# A minibinder against a Zn-ribbon domain-containing OB-fold protein

The starting design is a 69-residue minibinder that lays a strand and two helices against its target, a Zn-ribbon domain-containing OB-fold protein. The structures and binding outcomes here are all computed predictions, not measurements.

Target sequence: MSELRDPTIEEFYRYCSERKLMAVRCIRCRTVMVPPRAICSNCRHSRVEWVELSQKGKLVTYTVVHVSPPQFKHMTPYAVGIVEMPEGVKIPSIIRTSRPEDLKIGMQLEADFSPRPQEGGWPNWPRYFFKETD

Starting design: GNFFEKYGVDFKADPESEKEAELLAAFVYLAAKLGSPQKVLNAAKELFKNESDEMMDMIEFFYYLFFGQ

Folding the sequences together gives this model.
Amino acid sequence: MSELRDPTIEEFYRYCSERKLMAVRCIRCRTVMVPPRAICSNCRHSRVEWVELSQKGKLVTYTVVHVSPPQFKHMTPYAVGIVEMPEGVKIPSIIRTSRPEDLKIGMQLEADFSPRPQEGGWPNWPRYFFKETD
Amino acid sequence: GNFFEKYGVDFKADPESEKEAELLAAFVYLAAKLGSPQKVLNAAKELFKNESDEMMDMIEFFYYLFFGQ
């Protein structure tokens, strides 16, 4: 199906299936936005374009989840946080790590598009993670 | 009030990200407490109803993170 690439979070996740981390950029003031918006949050212009983000960013907040929704219950404890990209946008993510205790604010993480349904029961919809950079 | 202290949600954040950290903590708490994704979304929107449109978009982003499409 040739999906229109409307500036929606659904299309953001479709790009993740293509191993791309995407945002939209206002064509007038060039503000970069994620989650995607149809109308610029800075200047209210109504035209945006998809742009590819860097896939490395820094961890700016996190927590370790011990009590989670049912679909993630078997994955506890797991880390979830927010990664700030060089473009200035912030992206929430599960943090893929074997050692959540080693996480620290400011560390570099990189996008990881390799979820497999059988590998620990993560949901099978198109998703991204961030992981420690090796 | 800081309902996060009541349920023991602990987080680390740099000072420039405290609003986002509050939203993260709120979502972790609500997802653990409430029995349905729609209740979590509605409660998060109510908690942050006086915040910017950007915050409302981030609430939806967290919703998809925890519950999918």
């Amino acid at each position: 199906m040739s999906e229109l690439r409307d500036p929606t979070i659904e299309e953001f996740y479709r790009y993740c299936s293509e191993r791309k981390l995407m945002a939209v950029r206002c064509i007038r003031c060039r503000t970069v936005m994620v989650p995607p918006r149809a109308i610029c949050s800075n200047c209210r212009h109504s035209r945006v374009e998809w742009v590819e983000l860097s896939q490395k960013g820094k961890l700016v907040t996190y927590t370790v989840v011990h009590v989670s929704p049912p679909q993630f219950k078997h994955m506890t404890p797991y880390a979830v946080g927010i990664v700030e990209m060089p473009e200035g946008v912030k992206i929430p993510s599960i943090i893929r790590t074997s050692r959540p205790e080693d996480l620290k604010i400011g560390m570099q993480l990189e996008a990881d598009f390799s979820p497999r349904p059988q590998e620990g029961g993560w949901p099978n919809w198109p998703r991204y993670f961030f992981k420690e950079t090796d | 009030g800081n309902f996060f202290e009541k349920y023991g949600v602990d987080f680390k954040a740099d000072p420039e990200s405290e609003k986002e950290a509050e939203l993260l903590a709120a979502f972790v708490y609500l997802a653990a407490k409430l029995g349905s994704p729609q209740k979590v979304l509605n409660a998060a929107k109510e908690l942050f109803k006086n915040e910017s449109d950007e915050m409302m978009d981030m609430i939806e982003f967290f919703y998809y993170l925890f519950f999918g499409q």

Binder strand 2 and the loop after it run alongside target V60 to T63, held by hydrogen bonds from the binder's backbone. Helix 1 crosses the target's sheet, from a salt bridge between binder E20 and target K90 to the loop carrying target V67 and P69. Helix 3 sets binder M58, F61, F62 and L65 around target P92, while binder D57 forms a salt bridge with target R37. Each trial makes one edit to the template, meaning the best design so far.

## The hydrophobic faces of helices 3 and 1

In trial 1, predicted affinity for the target is reduced after F61Y. Binder F61, in helix 3, sits among target I9, F12, V34, P35, I91 and P92. Tyrosine keeps all but I91 and adds a hydrogen bond to target Y128. That bond may not repay the cost of fitting a larger, more polar side chain into such a greasy site. The template keeps F61.

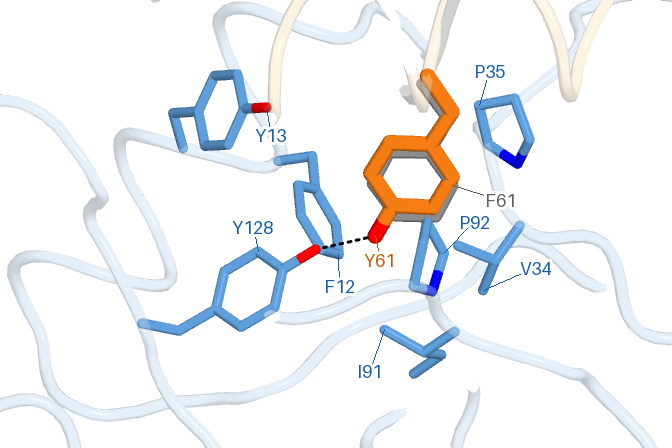
F61Y, with the old side chain in gray, the new one in orange, and target residues including F12, V34, P35, P92 and Y128 in blue. Each close-up shows one of several predicted models, with close polar atoms joined by dashes; the description keeps to bonds found in a majority of the models.

Judged against the template, the L65K variant of trial 2 has a far looser predicted hold on the target. Binder L65, a turn further along helix 3, rests on target P92 and S93. Lysine leaves P92 and reaches the backbone of target Y128, while its own backbone hydrogen-bonds to target Y13. Contacts appear with target W122 and N124, but binder A31 and A32 come away from the target. Putting a charge on this nonpolar face probably disturbs how the whole binder sits, and L65 stays.

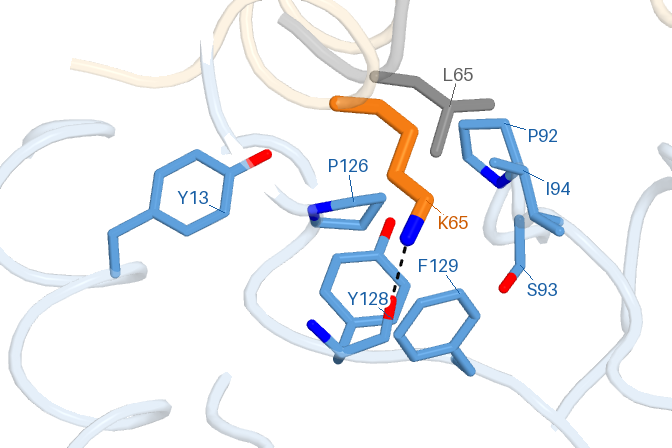
L65K beside target Y13, P92, S93 and Y128.

Following L24I in trial 3, the binder is predicted to bind more weakly. Binder L24, in helix 1, lies over target V80 and G81, whereas isoleucine meets G81 and I82. The two side chains are equal in size and similarly hydrophobic, so shape is the likely issue: branching next to the backbone may suit both the helix and this patch of sheet less well. Leucine is retained.

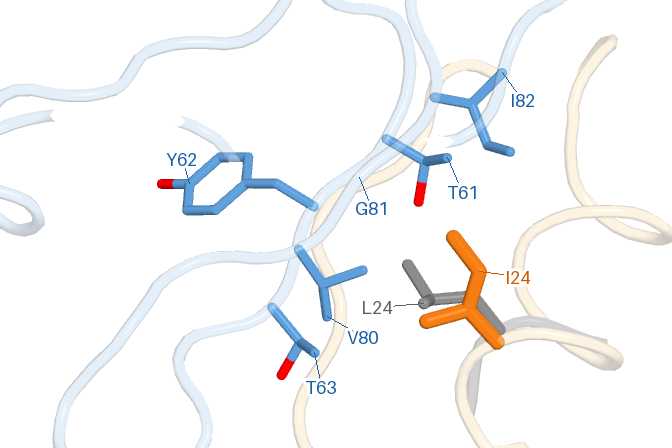
L24I with target T61 to T63 and V80 to I82.

Incorporating F61M in trial 4 is expected to boost affinity. Methionine keeps the ring's contacts with target F12, V34, P35 and P92, though not with I9 or I91. Nearby, binder M58 gains target I82 and K90, while hydrogen bonds to target K90 and E10 drop out elsewhere. Taken with the tyrosine result, this suggests a site that prefers an adaptable nonpolar side chain to a rigid ring. F61M enters the template.

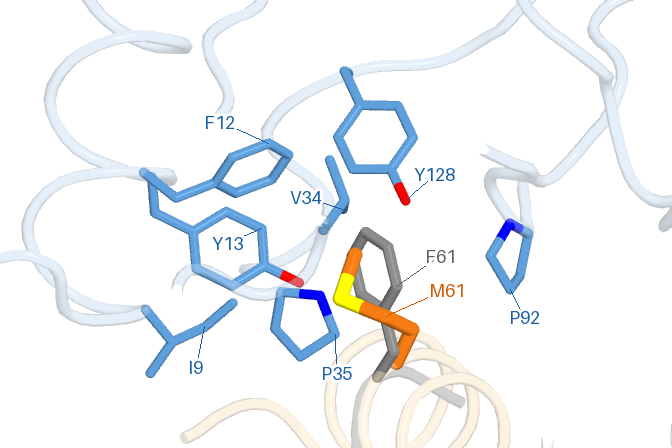
F61M among target I9, F12, V34, P35 and P92.

## Strand 2 and the length of helix 3

Computed affinity falls after A13R in trial 5. Binder A13, at the end of strand 2, touches target T61, and arginine finds no further partner. A few contacts appear elsewhere, including a hydrogen bond from binder S17 to target K90, so the contacts do not explain the loss. Alanine stays.

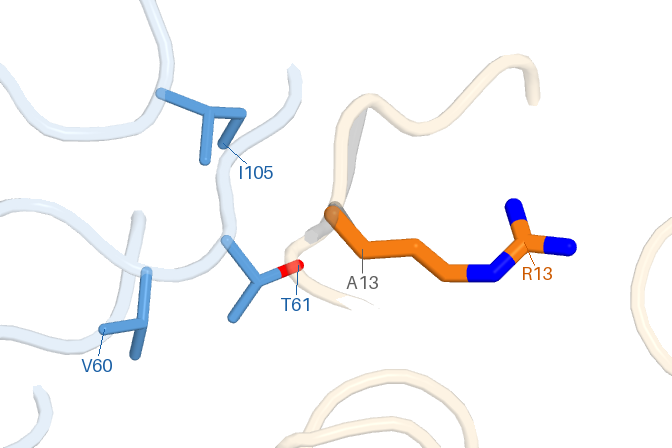
A13R near target V60, T61 and I105.

Against the template, the F66M variant of trial 6 has a looser modelled grip. Binder F66, near the end of helix 3, lies against target P69 and F72, with its backbone hydrogen-bonded to target Q71. Methionine only grazes these residues. A flat ring pairs well with proline and with another aromatic ring, which may be why the swap that helps at binder position 61 hurts here. The template keeps F66.

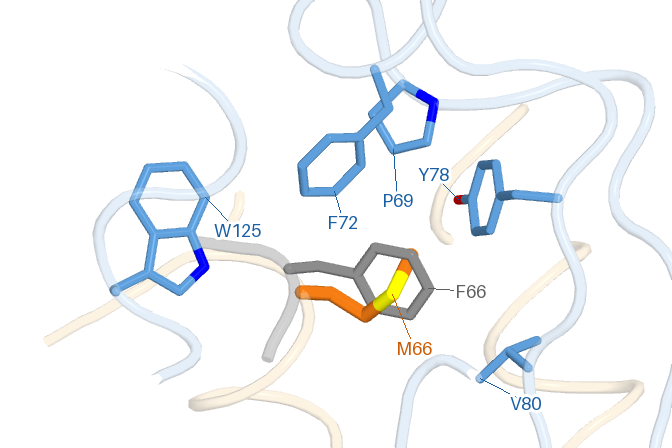
F66M with target P69, F72, Y78 and W125.

With M58L in trial 7, the binder is predicted to bind more strongly. Both side chains reach from helix 3 to target I82, K90 and P92, and in the variant binder M61 also meets target I9. Leucine may fill the same space with less flexibility to lose on binding, although the nearly unchanged contacts cannot confirm that. M58L is carried forward alongside F61M.

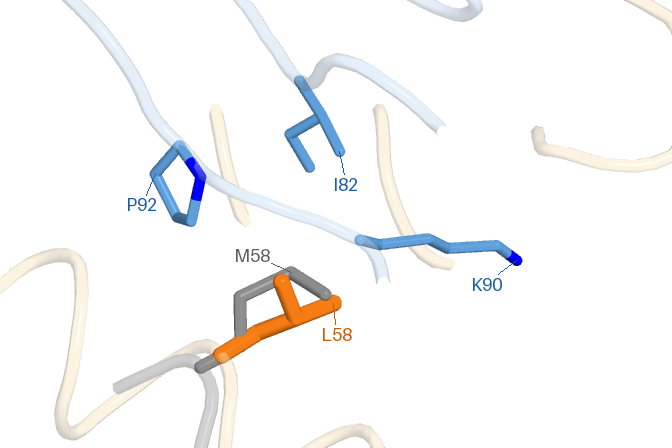
M58L against target I82, K90 and P92.

## The paired strand and the rim

Introducing D14S in trial 8 is expected to leave affinity about the same. Binder D14, in the loop after strand 2, shares a main-chain hydrogen bond with target V60. Serine only brushes target V60 and I105. Neither that bond nor the acidic side chain seems decisive, and D14 remains.

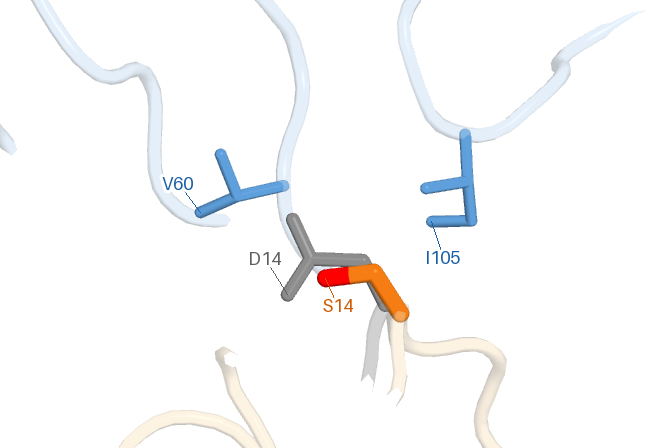
D14S next to target V60 and I105.

Predicted affinity is essentially unchanged after F67Y in trial 9. Binder F67, at the end of helix 3, leans on target Q71; the tyrosine instead makes a backbone hydrogen bond to target N124. Binder D14 gains contact with target V60, while binder F11 and F66 lose target T63 and P69, respectively. These shifts may simply cancel, and the edit is not kept.

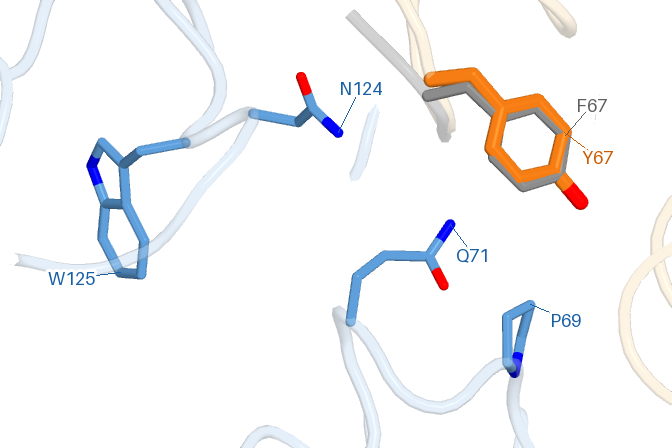
F67Y with target P69, Q71, N124 and W125.

Compared with the template, the D53Q variant of trial 10 has a computed hold that is neither clearly firmer nor looser. Binder D53, early in helix 3, hardly reaches target S41. The longer glutamine settles against it, and binder E54 meets target K90, but such polar contacts at the rim probably offer little over contact with water. The template keeps D53.

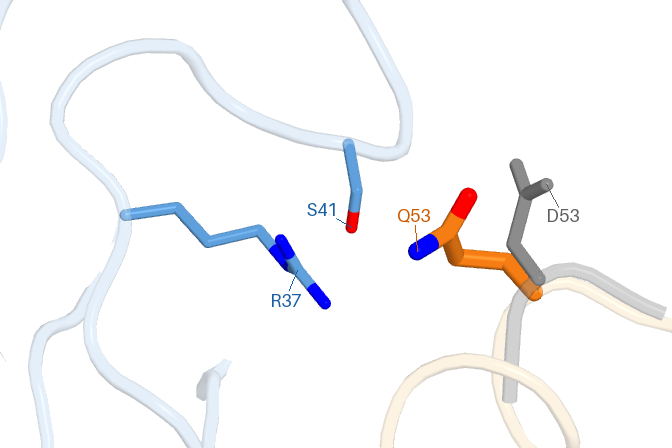
D53Q near target R37 and S41.

Following D10K in trial 11, the binder is predicted to bind more tightly. Aspartate and lysine make the same backbone hydrogen bond from strand 2 to target T63. Further along, binder D14 and A21 gain contact with target V60 and T61, respectively, and binder E20 loses target I82. Lysine generally suits a strand better than aspartate, so it may steady the pairing; no new salt bridge accounts for the gain. D10K joins the template.

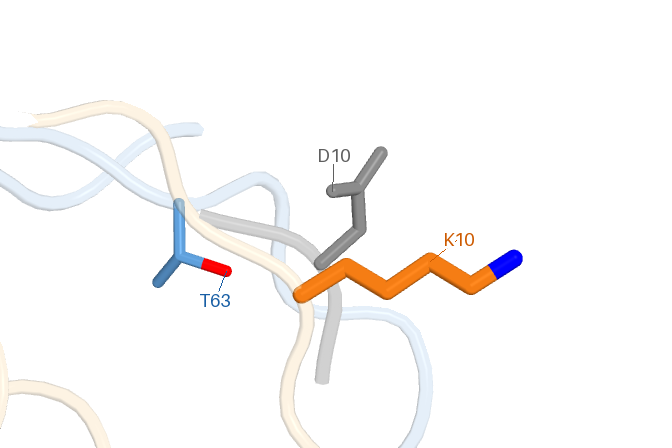
D10K alongside target T63.

Incorporating D14S into this new template, in trial 12, is not expected to alter affinity appreciably. This time serine keeps the main-chain hydrogen bond to target V60 and gives up only the aspartate's packing against that residue. The side chain again appears to matter little, and D14 stays.

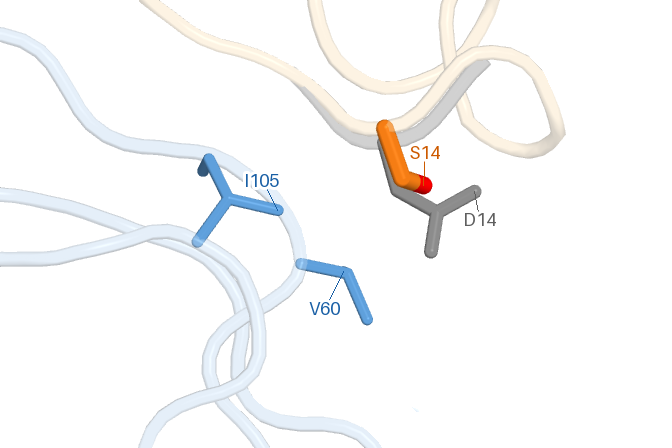
D14S with target V60 and I105.

Modelled affinity stays about level after F67Y in trial 13. In the current template, binder F67 only skims target Q71 and W125. Tyrosine sits more fully on Q71, while binder A32 loses target S68. The position seems peripheral enough to accept a hydroxyl without profiting from it, and F67 is retained.

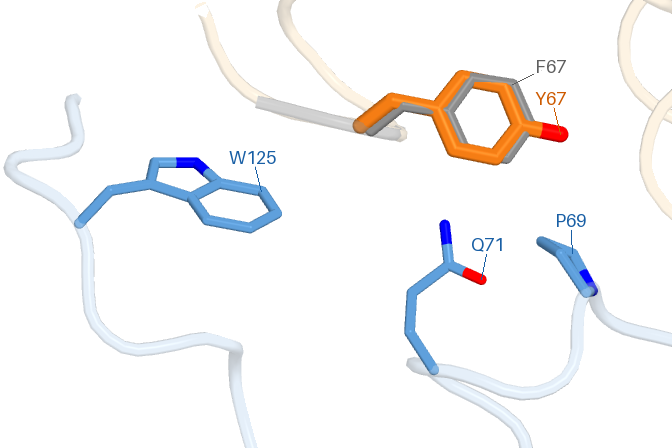
F67Y beside target P69, Q71 and W125.

Judged against the template, the A32S variant of trial 14 has much the same predicted hold. Binder A32, in helix 1, touches the target loop at V67 and S68, and serine keeps only V67. It is presumably small enough to fit, but it gains no hydrogen bond to the target. Alanine remains.

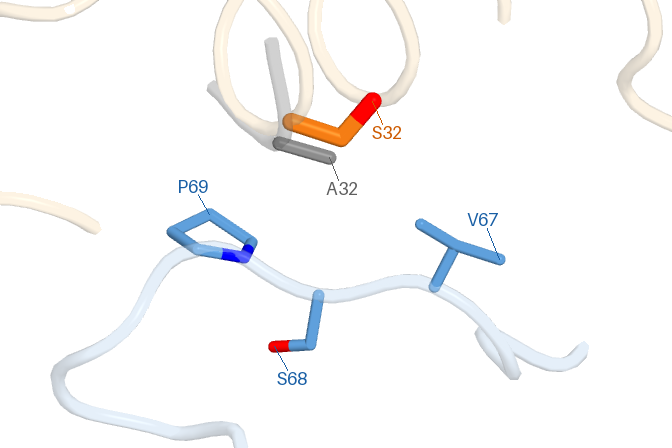
A32S at target V67, S68 and P69.

After Q69V in trial 15, the binder is computed to bind about as strongly as before. Its C-terminal glutamine touches target E10, and valine extends that contact to target I9 and Y13, while binder A32 again loses target S68. A chain end may be too mobile for the added hydrophobic contact to count. The edit is not carried forward.

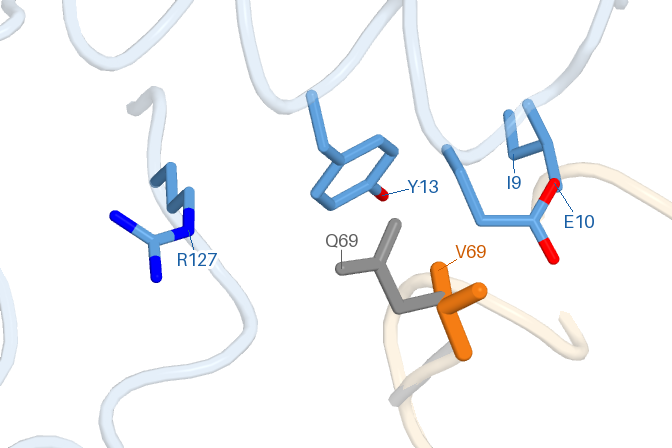
Q69V with target I9, E10, Y13 and R127.

## The middle of helix 3, helix 2 and strand 2

Incorporating F62N in trial 16 is predicted to reduce affinity sharply. Binder F62, in helix 3, spans target I82 and P92, and asparagine reaches only P92. Binder L24 also shifts from target T61, Y62 and T63 toward G81 and I82. A small polar group probably leaves a hole in the hydrophobic center, with effects that spread to helix 1. F62 stays.

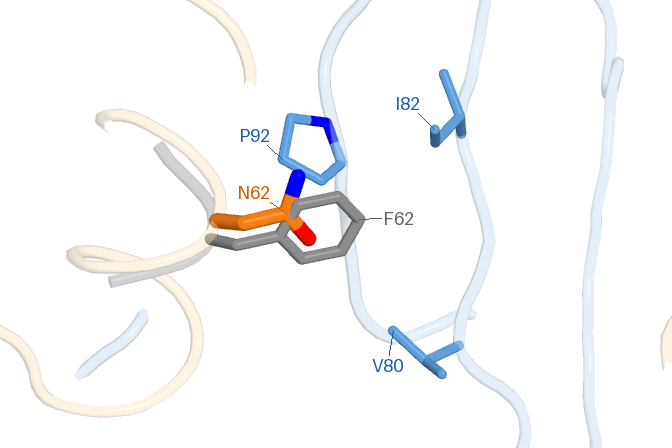
F62N against target V80, I82 and P92.

In trial 17, expected affinity is about the same after A43K. Neither alanine nor lysine at this helix 2 position makes lasting contact with the target, which fits the neutral result. Binder E60 picks up target P35 to no evident benefit, and the template is unchanged.

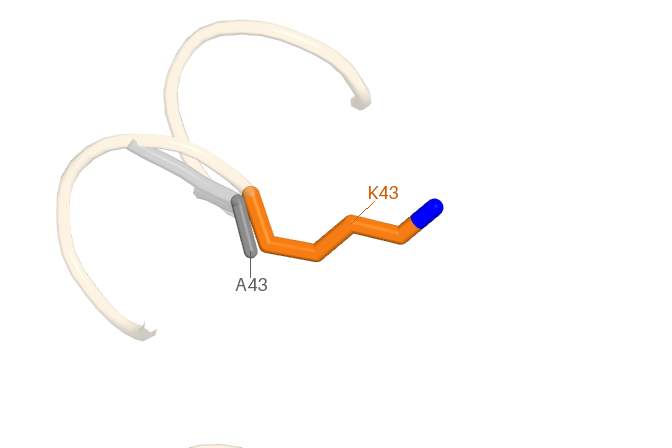
A43K, with no target residue close enough to be drawn.

Set against the template, the A13S variant of trial 18 has a similar predicted grip. In this template, alanine and serine alike sit at the fringe of target V60, T61 and I105. Given the earlier loss with arginine, this strand 2 position may tolerate small side chains better than a long, charged one. A13 is kept.

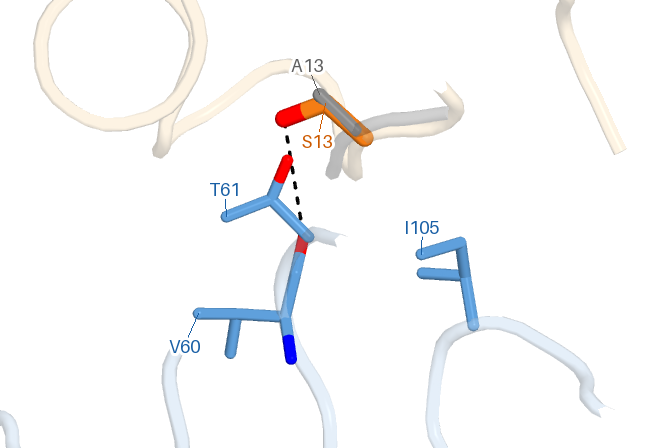
A13S near target V60, T61 and I105.

## The whole interface

The best design overall carries D10K, M58L and F61M. It is predicted to bind far better than the start, and its interface is modelled with confidence.

Final design: GNFFEKYGVKFKADPESEKEAELLAAFVYLAAKLGSPQKVLNAAKELFKNESDEMMDLIEMFYYLFFGQ

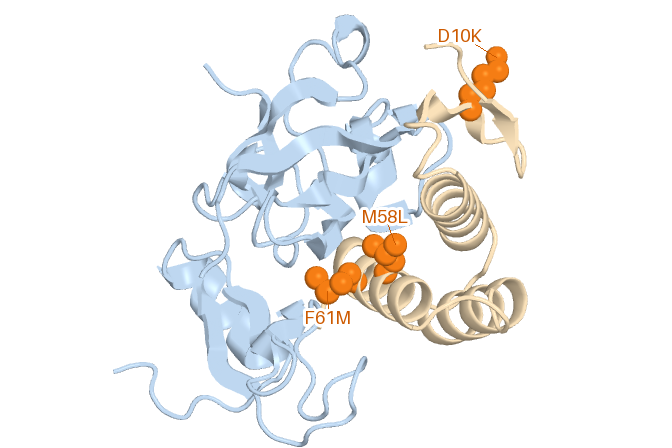
The final complex, with the target in pale blue, the binder in pale orange, and the side chains that differ from the start as orange spheres.

The predictions favor a closely fitted hydrophobic face on helix 3, centered on target P92. On the binder, that means leucine at 58, flexible methionine rather than an aromatic ring at 61, phenylalanine at 62 and leucine at 65. They also favor phenylalanine at binder position 66, against target P69 and F72, and leucine over isoleucine at position 24, across the sheet. Along target V60 to T63, where the hydrogen bonds come from the binder's backbone, they favor lysine over aspartate at binder position 10 and a small residue at 13. Salt bridges from binder E20 to target K90, and from binder D57 and E60 to target R37, border this core, though no trial tests them.

Binder positions 14, 32, 43, 53, 67 and 69 accept the edits tried with little predicted effect. The changes to avoid most are charged or small polar side chains in the hydrophobic center, as at binder positions 65 and 62, and at positions 61 and 65 even new hydrogen bonds do not appear to make up for lost nonpolar fit.